# Substitutions in a minibinder against a tubulin/FtsZ GTPase domain-containing protein

The binder covered the N-terminal strand of a tubulin/FtsZ GTPase domain-containing protein, together with the following loop and helix and a neighbouring hydrophobic patch. All structures and effects on binding described here came from computational prediction, not from experiment.

Target sequence: MREIVHIQAGQCGNQIGAKFWEVISDEHGIDPTGTYHGDSDLQLDRISVYYNEATGGKYVPRAILVDLEPGTMDSVRSGPFGQIFRPDNFVF

Starting binder, 91 residues: GRRFYFFKGPGIRIFIFVENDSVAITMELFYDSDEQRKEVRKILKPFIKELKKAKTIKEFIKLAKDFVKEIAKLNDDDDDDVVVHIEIEEQ

Backbone model:
């Protein structure tokens, strides 16, 4: 079994990471609220590689977002999948 | 400048991309059992805590190297993997 942890720091790192999680979430049927809406057992089998399961059946990216410059985290949060990250994902 | 690092050990692979003052790190962690997963998590938690304190790219790279070594010690009876360091570009 395999787990991915993704760390992203600084403006470019967090922009690349935001796009990474958008693509991965689309591929696995995960919407911006962390809810699975797909219809594939293959997707479900692979979600645990990228996500931790939280209460309520929500999937939270195994991501650590480090803010080295002000404004970067606001940009990530306002993006298409910004709300998928929980407070514990952020480092200020 | 742009730099790329790859570290590989038993039970772990780390890809590090660095551009200017930004870094993206992807870690793949491999487990044979839930017991091994729990042991890895005990090492991962302090590592994440140290990452949260890091302020420079140099610190992130050092922490990543140290973490690969800790995971490798944990899994030294697994598959025998070659550790490869790839530095594509340095400023």
């Amino acid at each position: 079994m395999r787990e991915i942890v993704h760390i992203q720091a600084g403006q470019c790192g967090n922009q690349i990471g935001a796009k990474f999680w958008e693509v991965i979430s689309d591929e696995h049927g995960i919407d911006p609220t962390g809810t699975y809406h797909g219809d594939s057992d293959l997707q479900l089998d692979r979600i645990s590689v990228y996500y931790n399961e939280a209460t309520g059946g929500k999937y939270v990216p195994r991501a650590i977002l480090v803010d080295l410059e002000p404004g970067t985290m606001d940009s990530v949060r306002s993006g298409p999948f910004g709300q998928i990250f929980r407070p514990d994902n952020f480092v200020f | 400048g742009r730099r790329f690092y790859f570290f590989k050990g038993p039970g772990i692979r780390i890809f590090i991309f660095v551009e200017n003052d930004s870094v993206a790190i992807t870690m793949e962690l491999f487990y044979d059992s839930d017991e091994q997963r729990k042991e890895v998590r005990k090492i991962l938690k302090p590592f994440i805590k140290e990452l949260k304190k890091a302020k420079t790219i140099k610190e992130f790279i050092k922490l990543a190297k140290d973490f690969v070594k800790e995971i490798a010690k944990l899994n030294d009876d697994d598959d025998d993997d070659v550790v490869v360091h790839i530095e594509i570009e340095e400023q």

The binder's third strand paired with target residues Met1 to Ala9 through backbone hydrogen bonds, while its first helix reached target Glu3, Ile64 and Val91. Each round modified the template, meaning the best design so far. Residues belong to the binder unless marked as the target's.

## Round 1

V23F, M27Y and D34E gave a predicted gain and were carried forward. On the third strand, Phe23 and Tyr27 kept the backbone pairing and set larger, aromatic side chains against target Ala9 and Ile7, respectively. Glu34 made no lasting contact, while Ile48 and Leu51, further along the first helix, newly reached target Val5 and Ile64. No single substitution could be credited.

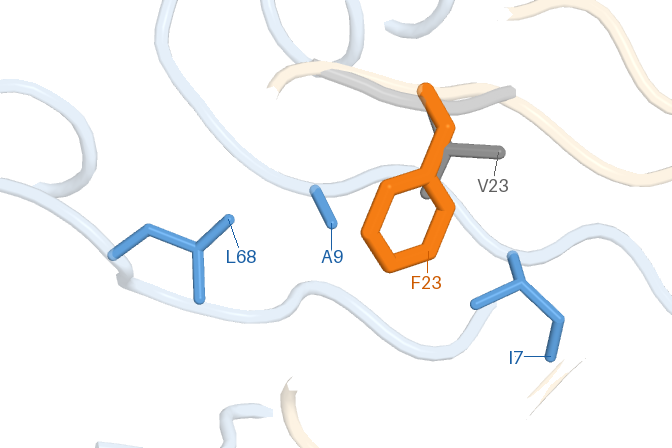
V23F beside target Ile7, Ala9 and Leu68, with the old side chain gray, the new one orange and target residues blue. Each close-up shows one of several predicted models, with close polar atoms joined by dashes; the discussion ignores those that don't recur across predictions.

## Round 2

The predicted effect of F30Y, K52Y and A54Q was strongly negative. Tyr30 still lay against target Arg2, and loop position 54 stayed outside the interface. Tyr52 retained contact with target Val91 but lacked the lysine's hydrogen bonds to target Asp88 and Asn89, which may have helped anchor the first helix.

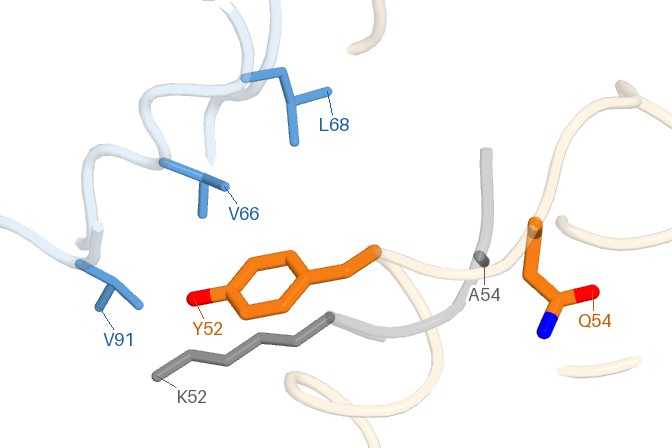
K52Y and A54Q near target Val66, Leu68 and Val91, with the old binder superimposed on the new pose.

## Round 3

Y27I and E28D left the modelled interaction essentially unchanged, so the template stood. Ile27 preserved the backbone bond to target Val5 and the contact with target Ile7. Asp28, though shorter than glutamate, still formed a salt bridge with target Arg2.

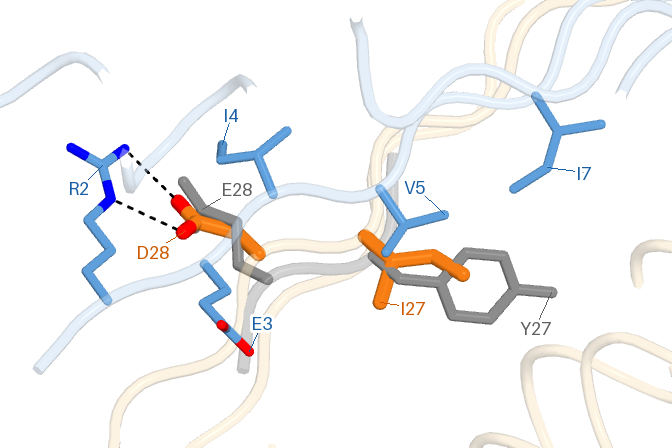
Y27I and E28D along target Arg2, Ile4, Val5 and Ile7.

## Round 4

With F17I and L51V the modelled interaction got stronger, and both entered the template. Ile17, on the second strand, only grazed target Ile16, where phenylalanine had rested. The smaller Val51 reached target Ile7 and Ile64 just as leucine had. These contacts did not explain the gain.

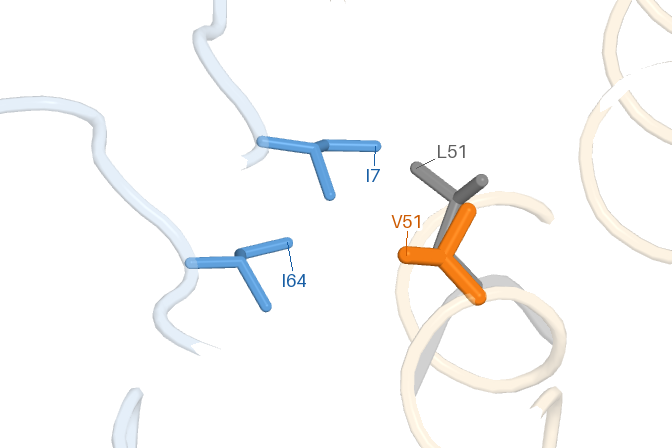
L51V against target Ile7 and Ile64.

## Round 5

S22G and E28D had a neutral predicted effect and were not kept. At the start of the third strand, glycine gave up the serine's hydrogen bonds to the backbone of target Gln11 and Cys12, suggesting that they contributed little. Asp28 again maintained the salt bridge.

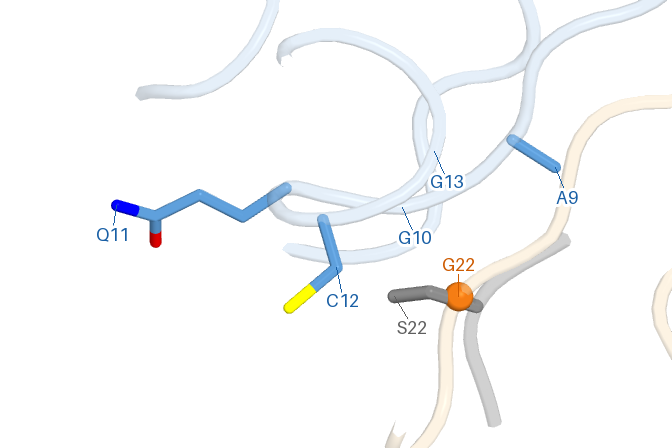
S22G beside target residues Ala9 to Gly13.

## Round 6

Y27I and D80E brought no appreciable predicted change and were set aside. Ile27 held its backbone bond but lost side-chain contact with target Val5 and Ile7. Ile25 newly met the latter, perhaps compensating. Loop position 80 did not engage the target in either form.

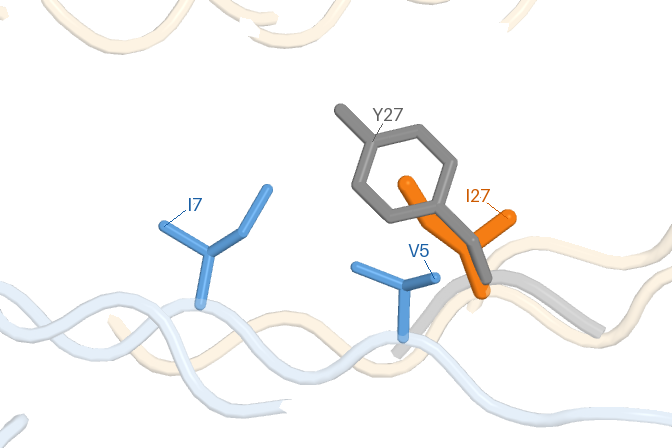
Y27I next to target Val5 and Ile7.

## Round 7

N20P and F30D produced a large predicted loss. The binder could not be placed reliably, leaving its new contacts unknown. Aspartate removed the ring that had covered target Arg2, and proline may have strained the loop leading into the pairing strand.

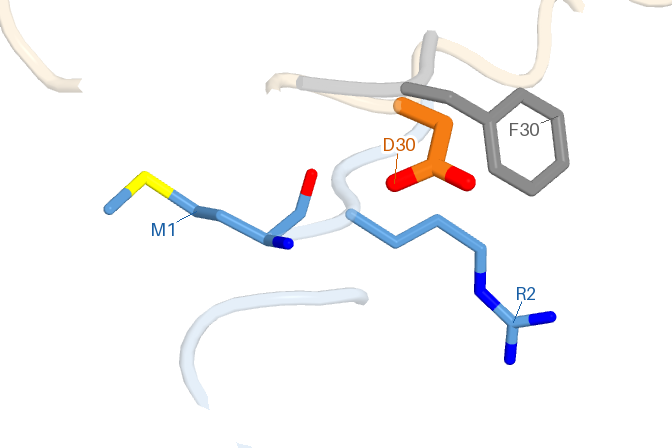
F30D near target Met1 and Arg2.

## Round 8

E28Y, F30I and R41Y made the modelled interaction much weaker. Tyr28 touched target Arg2 without complementing its charge, and Ile30 hardly reached it. On the first helix, Tyr41 replaced a salt bridge to target Glu3 with a hydrogen bond and packing. Neutral side chains apparently served this charged end of the strand poorly.

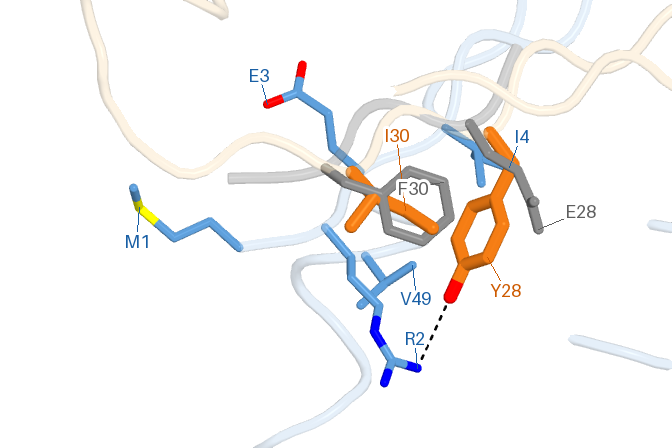
E28Y and F30I around target residues Met1 to Ile4.

## Round 9

For L29F, R37K and I48T, the predicted effect was sharply negative. Phe29 added packing against target Glu3 and Val5, but Lys37 lost the salt bridge to target Glu3, and the smaller, polar Thr48 largely withdrew from target Ile64. Reduced hydrophobic cover or crowding by the new ring could have been responsible.

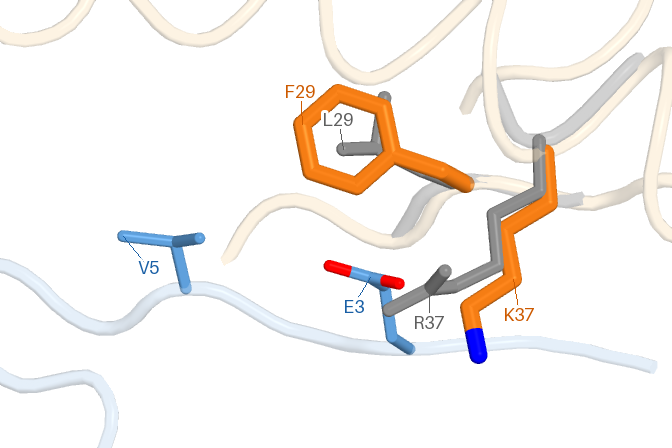
L29F and R37K beside target Glu3 and Val5.

## Round 10

R2N, S22Y and E28Y led to a large predicted loss, with no dependable binding geometry. The binder's own Arg2 had only skimmed target Ile16. Likelier causes were the removal of the charge facing target Arg2 and the introduction of a bulky ring where serine had fitted against target Gly10 and Cys12.

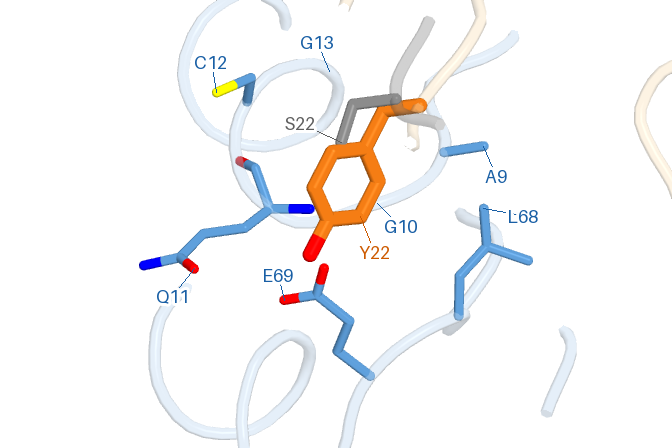
S22Y near target Gly10, Gln11 and Cys12, with the variant superimposed on the earlier pose.

## Round 11

After V51L and E70D, the modelled interaction was far weaker. The restored leucine touched target Ile7 but missed target Ile64, while position 70, on the second helix, remained away from the interface. Together with round 4, this suggested that valine fitted better, although an indirect effect of Asp70 was possible.

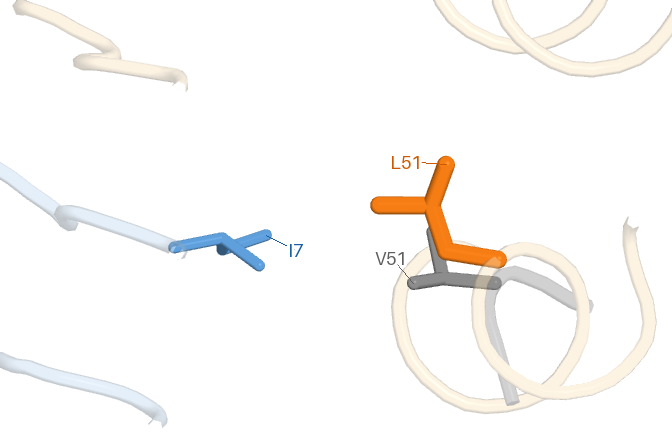
V51L at target Ile7, with the old binder superimposed on the new pose.

## Round 12

E19I, A24N and R37L had a positive predicted effect and formed the new template. Where alanine had made only glancing contact, Asn24 hydrogen-bonded to target His6 and the backbone of target Gly13, and rested against target Ile16. Ile19, on the second strand, gave target Cys12 a nonpolar neighbour. These changes apparently outweighed the loss of bonds from Arg37 and Tyr31 to target Glu3.

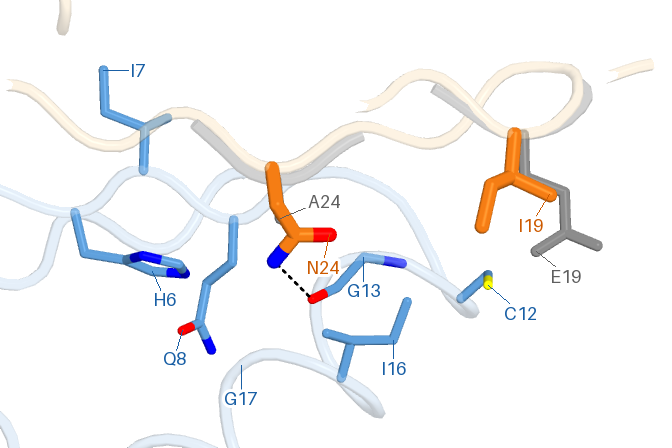
A24N and E19I among target His6, Cys12, Gly13 and Ile16.

## Round 13

I19E and I48V caused a large predicted loss. Glu19 no longer held contact with target Cys12. Val48 still met target Ile64, but nearby Leu44 parted from target Val5. Poorer hydrophobic packing at either site could account for the result.

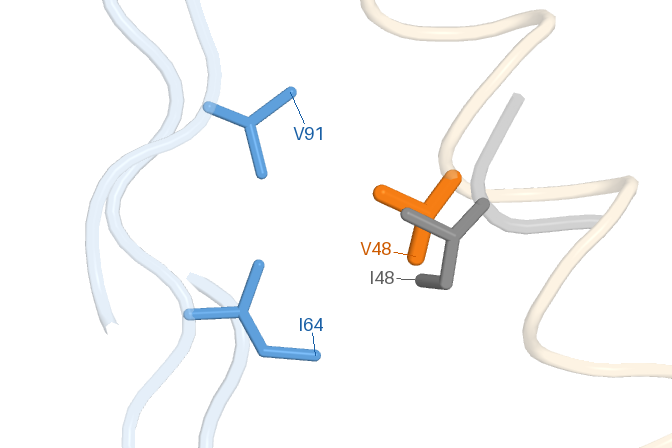
I48V near target Ile64 and Val91, with the old binder superimposed on the new pose.

## Round 14

D21G and S22G made little difference to the modelled interaction and were not adopted. Loop position 21 stayed at the fringe of target Leu68. As in round 5, the serine's hydrogen bonds to target Gln11 and Cys12 disappeared without evident cost.

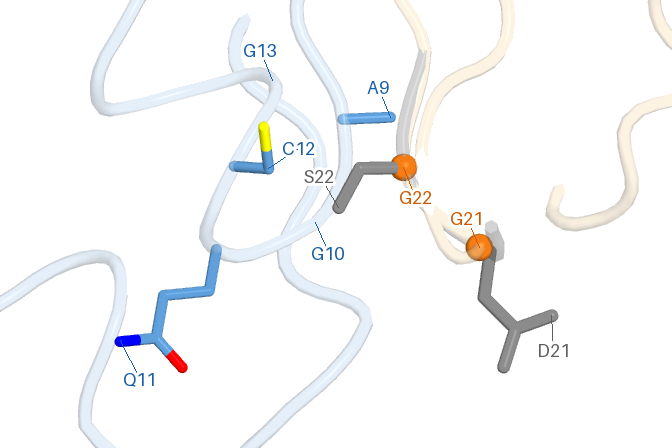
S22G and D21G beside target residues Ala9 to Gly13.

## Round 15

The predicted effect of F23Q, E28R and F30L was strongly negative, and no reliable complex emerged. Arg28 would have set a positive charge against target Arg2, while the other substitutions removed the rings that had met target Ala9 and Arg2. Any of these could have disturbed the strand pairing.

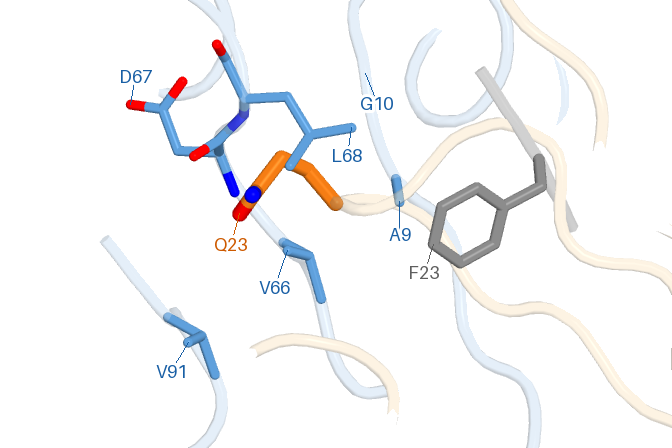
F23Q near target Ala9, Val66 and Leu68, with the variant superimposed on the earlier pose.

## Round 16

I25M, E28M and L44W greatly weakened the modelled interaction, leaving the binder's position uncertain. Met28 could not form the salt bridge. Flexible methionine and bulky tryptophan may also have fitted poorly where Ile25 and Leu44 had met target Ile7 and Val5.

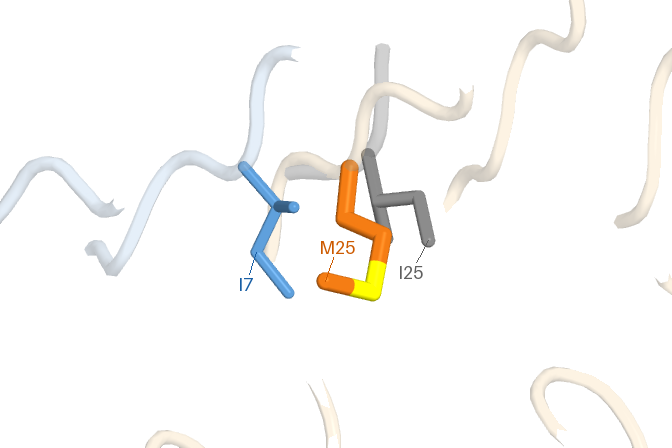
I25M at target Ile7, with the variant superimposed on the earlier pose.

## Round 17

S33T and L37R were predicted to be about neutral, and the template was retained. Loop residue Thr33 lost a marginal contact with target Met1. Tyr31 regained its hydrogen bond to target Glu3, but Arg37 did not recover its salt bridge. The gain in round 12 therefore probably came from position 19, position 24 or both.

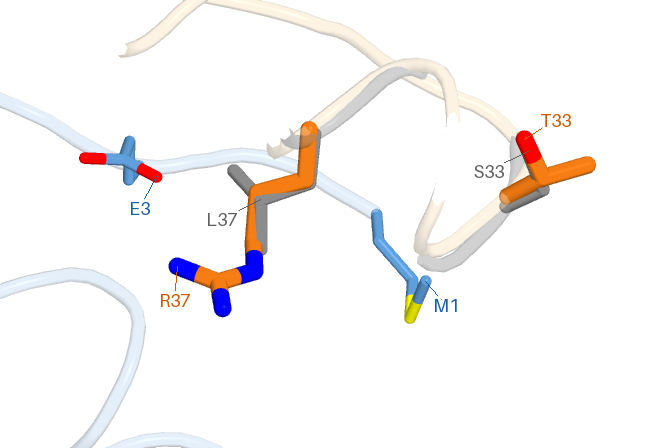
L37R and S33T near target Met1 and Glu3.

## Round 18

F30V and F60I resulted in a large predicted loss, without a trustworthy placement. Phe30 had lain against target Arg2, and Phe60, on the second helix, against target Ile7. The smaller, branched replacements may have left gaps at the interface or within the binder.

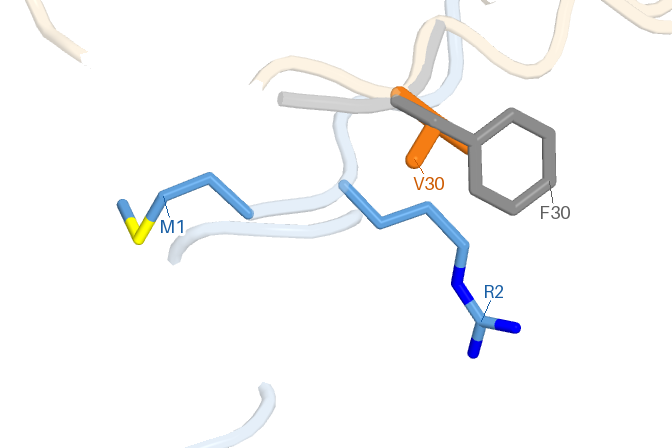
F30V beside target Met1 and Arg2.

## The final design and what the predictions favored

The best design came from round 12 and carried F17I, E19I, V23F, A24N, M27Y, D34E, R37L and L51V. Its interface was confidently modelled, and the predicted gain over the start was large.

Final binder: GRRFYFFKGPGIRIFIIVINDSFNITYELFYDSEEQLKEVRKILKPFIKEVKKAKTIKEFIKLAKDFVKEIAKLNDDDDDDVVVHIEIEEQ

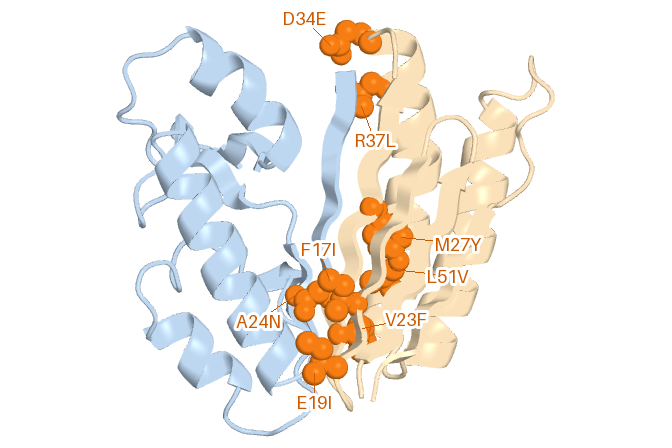
The final complex, with the target pale blue, the binder pale orange and side chains differing from the start as orange spheres.

The predictions favored a binder strand, spanning positions 23 to 31, paired with the target's first strand. Opposite target Arg2, they preferred an acidic residue at 28 and phenylalanine at 30. Every variant lacking either fared much worse, although each carried other substitutions too.

Around target Val5, Ile7, Ala9 and Ile64, the best model used hydrophobic side chains: Phe23, Ile25, Leu44, Ile48, Val51 and Phe60, with tyrosine or isoleucine acceptable at 27. Nonpolar Ile19 and hydrogen-bonding Asn24 extended the interface to the target's adjoining helix, while Arg41 and Lys52 supplied polar contacts at its edges.

Positions 21 and 22 tolerated glycine, and 37 accepted leucine or arginine. The predictions argued against a neutral or positive residue at 28 and against replacing Phe30, and more tentatively against shrinking Ile48, enlarging Val51 or adding bulk at 22 or 44.